Student: The site centers on a tryptophan in a helix of the target, an enterobacterial homolog of E. coli HemY. The target sequence is MGDRPLLWSTLGQSLMKHGEWQEATLAFRAALKQRPDAYDYAWLADALDRLHQPEEAATMRRDGLMLTLQNNNPPQ

The starting nanobody is QVQLVESGGGLVQVGGSLRLSCVVSGSISDNNFMGWYRQAPGKRREMVADINVFGGPIYAGSVKGRFTISRDNAKKTSYLQMNNVKPEDTGVYYCRLLISDPYWGQGTQVTVSS

Modelled complex:
Amino acid sequence: MGDRPLLWSTLGQSLMKHGEWQEATLAFRAALKQRPDAYDYAWLADALDRLHQPEEAATMRRDGLMLTLQNNNPPQ
Amino acid sequence: QVQLVESGGGLVQVGGSLRLSCVVSGSISDNNFMGWYRQAPGKRREMVADINVFGGPIYAGSVKGRFTISRDNAKKTSYLQMNNVKPEDTGVYYCRLLISDPYWGQGTQVTVSS
């Protein structure tokens, strides 16, 4: 691990565990600003749903899904 | 090494029910998303349902109220209970485990017949 994004992601996950949805979005966005990551997109989308922002949550889920489909061009 | 094994697919009549299972083998971290995605021929793979380790399920609008995702963390298993199935539910259903890296199962066919 040598990258600051994992620190932000870990903070976001802890905030989610304690129901701090708004602060969690800030942490996950900080991680995602440094690099795209499907795991952080999935967490961010869940936080946005709990904040009643379903359109942005759907966008984050779509972006995250696309990253998971790029690996080795899975057969379809 | 992490592997996902789906089971429970097959032929089901309109209005019927089917239960899919996905068992994860190998060592995995506690914070993960287990989910079900589906793909009809010529279409993009789409989310059906996803759930994190805290039990927060998310559903596609087209299945909400009819499908239920659940997980058994001790068995490293996710389940998709499909009730009141419709012809548009036909497709290959893939389980996905998302940790830092994504893992996909091989897929199981669900065919809804009238």

How do they meet?

Tutor: Every structure and outcome here is computed, and none is measured. Numbering runs sequentially along each chain, without an antibody scheme. The target's tryptophan, W43, is surrounded by binder N31 and F33 from CDR1 and N52 and F54 from CDR2. Binder CDR3 and framework residues cover target A38, Y39, L65, T68 and L69. The best design so far serves as the parent sequence for each variant.

Student: Binder F33 rests on target Y39, A42 and W43, L98 lies against A38 and Y39, and I99 grazes Y39. What do F33→Y, L98→Y and I99→R do?

Tutor: They bring a large predicted loss, and no reliable pose emerges. Two tyrosines may crowd this nonpolar patch, but the three effects cannot be separated.

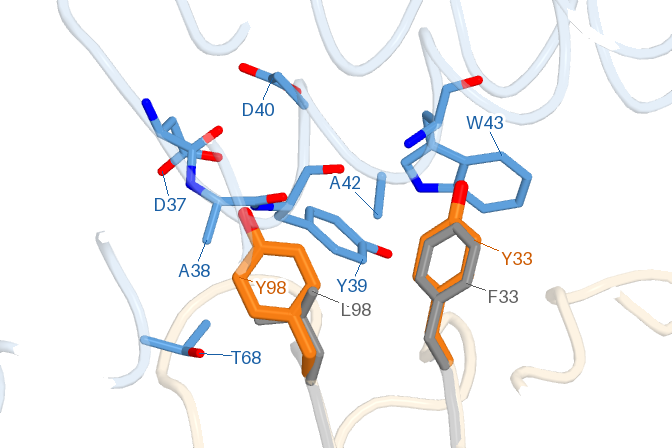
L98→Y and F33→Y overlaid on the parent pose near target Y39, A42 and W43, with old side chains gray, new ones orange and target residues blue. The close-ups each come from a single predicted structure, whose polar contacts are dashed; the text follows the consensus of the predictions, so the two can differ.

Student: Next come G56→D in CDR2, and D101→N and P102→A in CDR3. The glycine skims target R50, the aspartate has no lasting contact, and the proline leans on T68.

Tutor: The modelled interaction gets stronger, and this becomes the parent sequence. Binder D56 forms a salt bridge with R50, N101 reaches target P74, and A102 still meets T68, though N31 leaves W43. The charge pairing plausibly helps, but it is not tested alone.

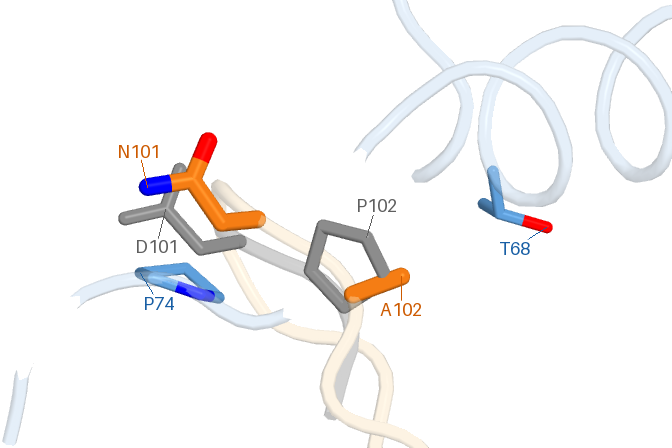
P102→A and D101→N with target T68 and P74.

Student: What about M34→V with I58→Y? Binder M34 has no regular target contact, while I58 sits against target R61.

Tutor: This variant is predicted to bind more weakly. Y58 keeps the R61 contact and V34 makes none, but binder W104 loses its packing and backbone hydrogen bond with target T68. Position 34 usually faces a nanobody's core, so shrinking it might shift the binding face.

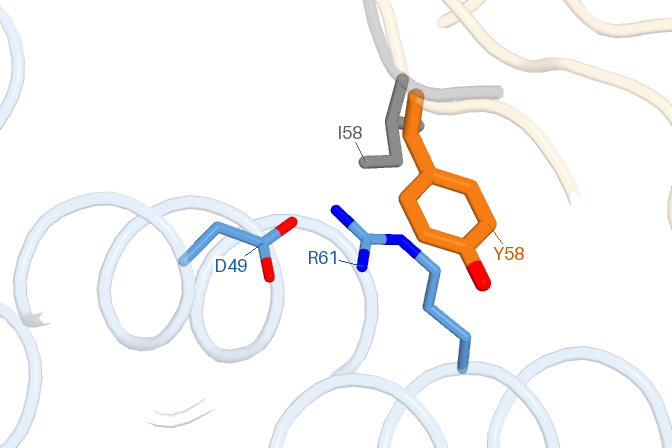
I58→Y beside target D49 and R61.

Student: And I58→D, I99→T and N101→S? The parent residues meet target R61, Y39 (faintly) and P74, respectively.

Tutor: The modelled interaction gets much weaker, with no dependable placement of the binder. An aspartate at 58 would lie near the target's acidic D49, so repulsion is one possibility.

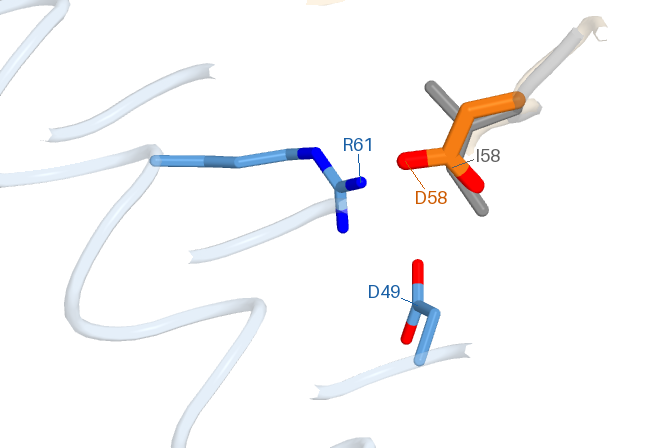
I58→D superimposed on the parent pose near target D49 and R61.

Student: Suppose I58→Y, at the R61 contact, is paired with V53→P, where the CDR2 valine makes no steady contact?

Tutor: That gives a predicted gain, and both substitutions enter the parent sequence. Binder P53 now lies against target W43, while Y58 stays on R61. Proline can stiffen a loop and offer its ring to an aromatic face. Since Y58 also appears in the weaker M34→V variant, its partner substitution seems to matter.

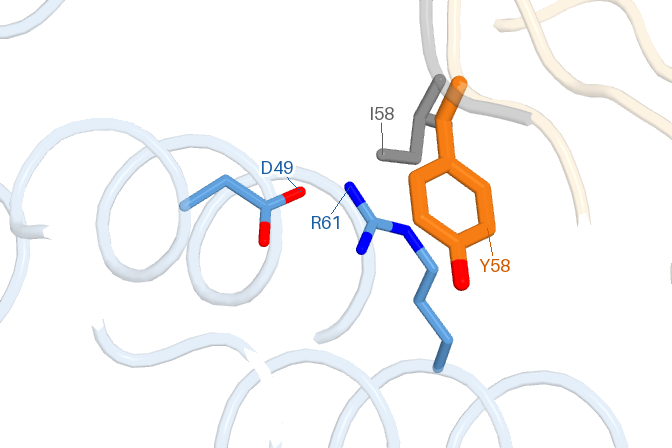
I58→Y with target D49 and R61.

Student: How about F33→I and R96→M? Binder F33 spans target Y39, A42 and W43, and R96 in CDR3 rests on T68.

Tutor: Predicted binding falls sharply, and no convincing complex forms. Branched isoleucine may fit poorly where a flat ring sat, although removing the arginine could also contribute.

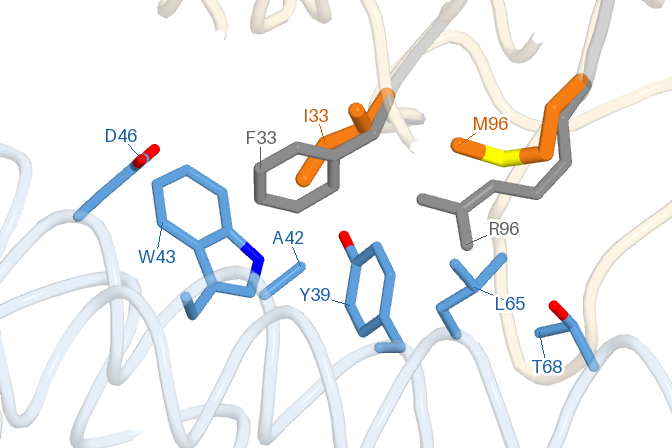
F33→I and R96→M placed on the parent pose near target Y39, W43 and T68.

Student: Then there is F33→M at that same patch, with N101→Q and Y103→F, whose parent residues both touch target P74.

Tutor: The modelled interaction gets weaker. M33 keeps all three neighbors, but Q101 only brushes target N73, F103 has no stable contact, and W104 loses its hydrogen bond to T68. New contacts, from binder R44 to target R62 and from Y58 to D46 and D49, evidently fail to compensate.

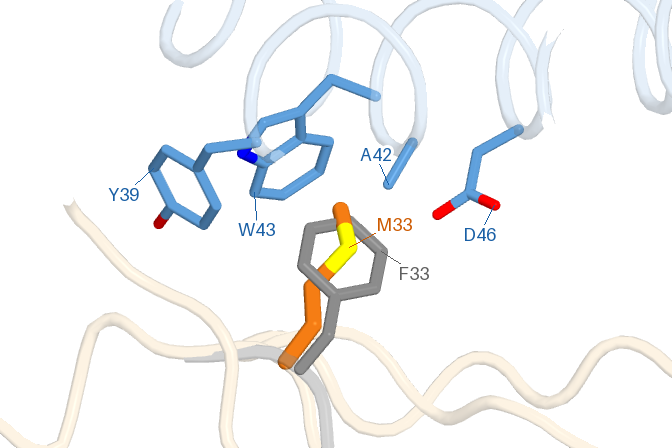
F33→M among target Y39, A42, W43 and D46.

Student: Binder P53 lies on target W43, and Y58 on R61. What follows from P53→S and Y58→D?

Tutor: A large predicted loss. S53 hardly reaches W43, and D58 forms a salt bridge with R61 but sits close to the like charge of D49. Binder N31 loses a hydrogen bond to Y39, M47 leaves R61, and N101 leaves P74. Repulsion and reduced packing may together outweigh the bridge.

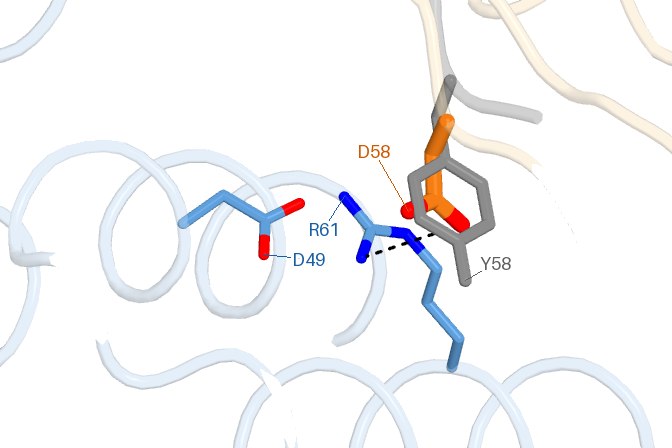
Y58→D near target D49 and R61.

Student: Binder N31 hydrogen bonds to target Q13 and Y39. What if N31→I joins Y58→D and I99→T, at the R61 contact and the edge of Y39?

Tutor: The variant is predicted to bind far more weakly, and its pose is unresolved. Isoleucine cannot make asparagine's side-chain hydrogen bonds, but the accompanying substitutions leave the cause uncertain.

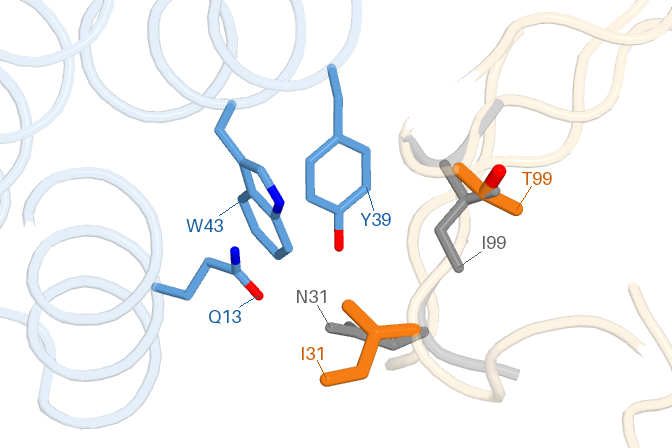
N31→I and I99→T overlaid on the parent pose near target Q13, Y39 and W43.

Student: Binder R96 and A102 both contact target T68. How do R96→K and A102→Y fare?

Tutor: The modelled interaction weakens greatly. K96 only skims L65 and T68. Y102 touches T68 and N71, but binder N101 and Y103 both leave P74. The bulky ring may displace CDR3, or lysine may replace arginine poorly despite sharing its charge.

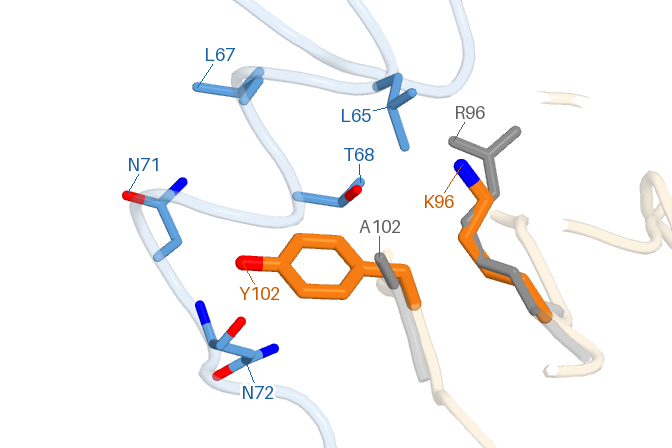
A102→Y and R96→K near target L65, T68 and N71.

Student: What about F33→M, Y58→D and Y103→W, which alter the contacts with the W43 patch, R61 and P74?

Tutor: Another large predicted loss, with no trustworthy pose to inspect. Methionine at 33 and aspartate at 58 have each appeared in weaker variants already, so little can be inferred about the tryptophan.

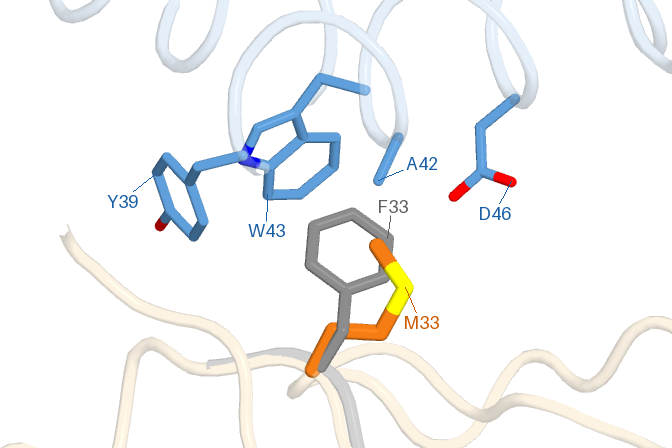
F33→M superimposed on the parent pose by target Y39, A42, W43 and D46.

Student: And P53→K alone, replacing the proline against target W43?

Tutor: It is predicted to bind much more weakly. K53 still touches W43 and hydrogen bonds to target Q13, but binder N31 loses its bond to Q13 and one to Y39, while F54 leaves M16. The long, flexible lysine appears to disrupt its neighbors' contacts.

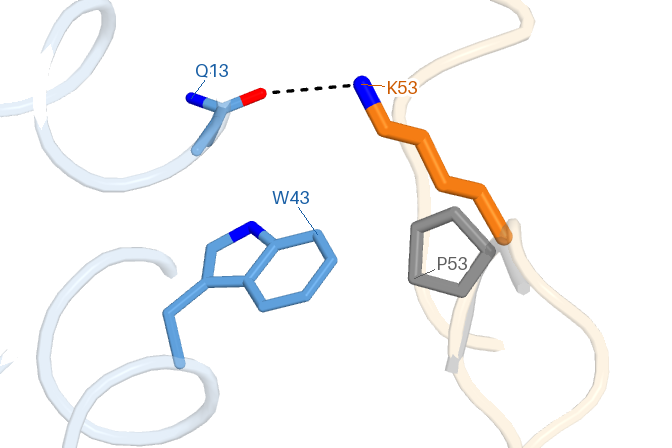
P53→K with target Q13 and W43.

Student: Binder I99 only just reaches target Y39. What does I99→L do?

Tutor: The modelled interaction gets stronger, and leucine joins the parent sequence. L99 settles against Y39, probably because branching farther from the backbone suits that ring. Binder N101 and Y103 lose P74, so those contacts look dispensable.

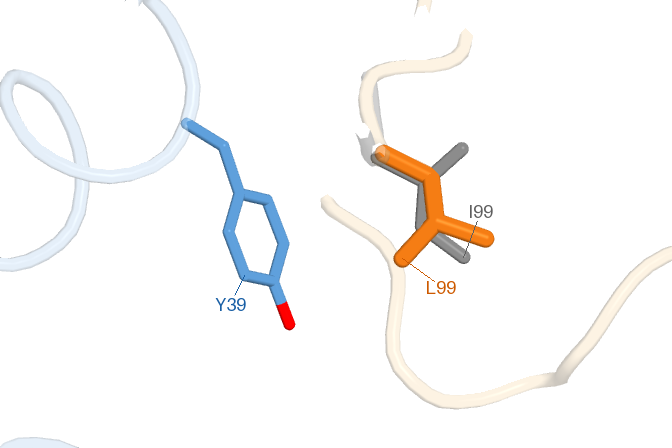
I99→L beside target Y39.

Student: Next are Y58→Q and L98→I, where the tyrosine meets target R61 and the leucine meets A38 and Y39.

Tutor: The predicted loss is large. I98 keeps both neighbors, Q58 hydrogen bonds to target D46 and touches D49, and binder D50 gains a salt bridge with R61. However, binder N31 loses Q13, R45 loses L69, and W104 loses its packing on T68. Changes so widespread suggest a shifted binder, though either substitution could be responsible.

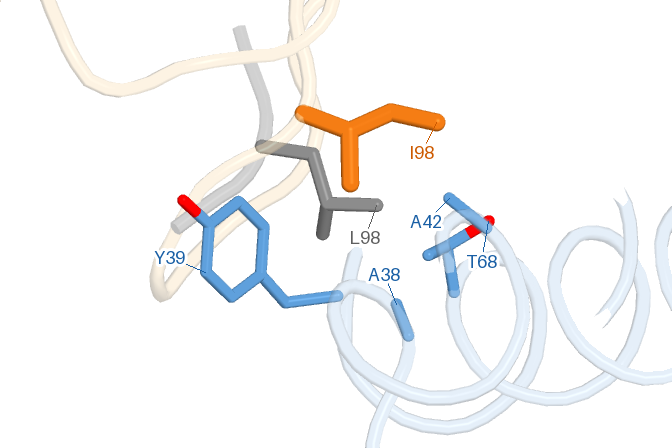
L98→I among target A38, Y39, A42 and T68.

Student: What happens with Y58→D and A102→S, at the contacts with target R61 and T68?

Tutor: Predicted binding drops steeply, leaving no credible pose. Serine is a small change, and every variant with aspartate at 58 fares much worse, so suspicion falls on the acid, although it never appears alone.

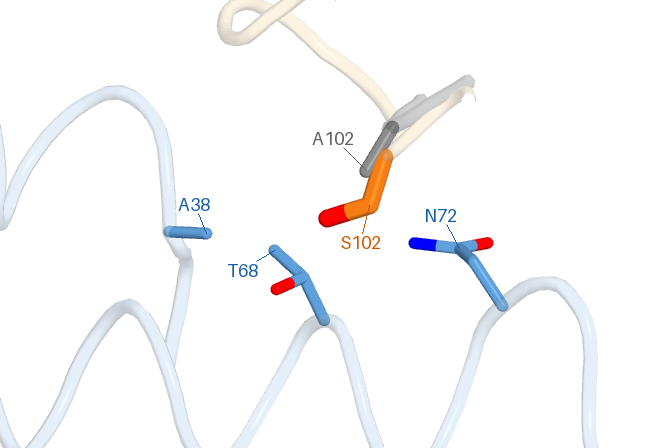
A102→S placed on the parent pose near target A38, T68 and N72.

Student: Binder R96 rests on target T68, and N101 now has no steady partner. How about R96→F with N101→A?

Tutor: This one is predicted to bind more weakly. Neither new residue holds a target contact, binder W104 leaves L69, and binder D50 comes near the target's likewise negative D46. Arginine's long, flexible chain may reach T68 in a way the rigid ring cannot.

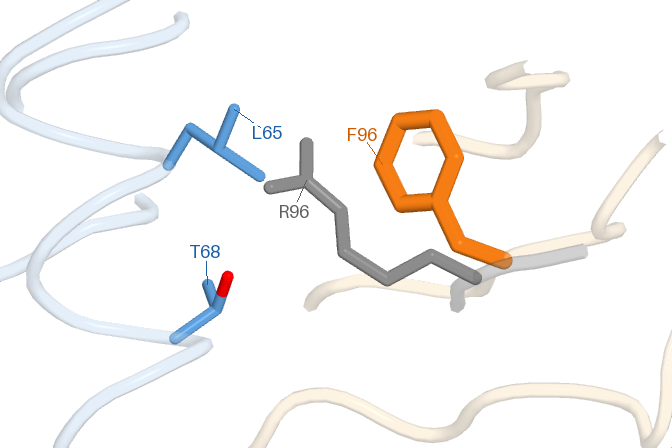
R96→F near target L65 and T68.

Student: And Y58→A with L99→T, replacing the residues against target R61 and Y39?

Tutor: The modelled interaction is essentially unchanged, and the parent sequence stays. A58 grazes D49 and R61, T99 grazes Y39, and binder R96 loses T68. These thinner contacts do not explain why it holds up. The result does suggest that bulk at 58 is optional, and that threonine at 99 is unlikely to account for the earlier losses by itself.

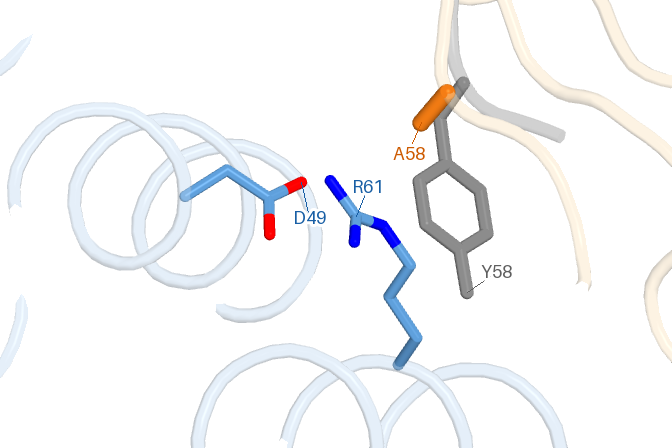
Y58→A with target D49 and R61.

Student: Which design comes out best overall?

Tutor: The one carrying V53→P, G56→D, I58→Y, I99→L, D101→N and P102→A. It is predicted to bind far more tightly than the starting nanobody, with a well-defined modelled interface. Its sequence is QVQLVESGGGLVQVGGSLRLSCVVSGSISDNNFMGWYRQAPGKRREMVADINPFGDPYYAGSVKGRFTISRDNAKKTSYLQMNNVKPEDTGVYYCRLLLSNAYWGQGTQVTVSS

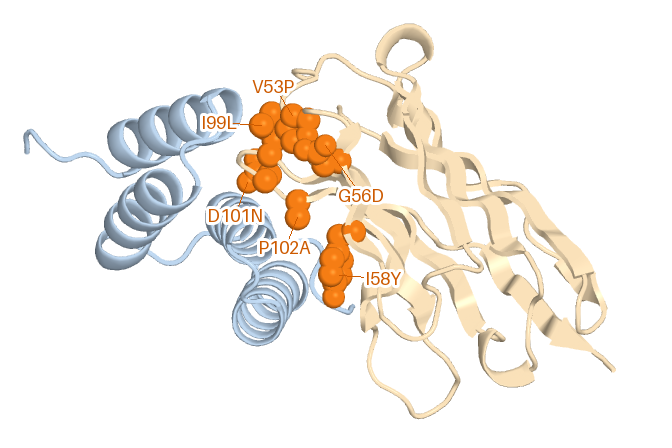
The whole final complex, with the target pale blue, the binder pale orange and side chains that differ from the start as orange spheres.

Student: So what does this target want from a binder?

Tutor: The predictions favor close, largely nonpolar packing around target Y39 and W43, from an aromatic F33 and F54, a compact P53, and leucines at 98 and 99. Only the preferences for proline over lysine at 53 and leucine over isoleucine at 99 rest on single substitutions.

Polar partners border that patch: binder N31 bonds to target Q13 and Y39, N52 bonds to D46, and an acidic D56 pairs with R50. Farther along, binder Y37, R45 and W104 cover target L65 and L69, while W104, R96 and a small residue at 102 meet T68. Position 58 accepts an uncharged side chain such as tyrosine or alanine.

The predictions argue against lysine at 53 and, less directly, against aspartate at 58 near target D49 or replacing F33 or R96. They also disfavor new polar contacts that come at the expense of those made by N31 and W104.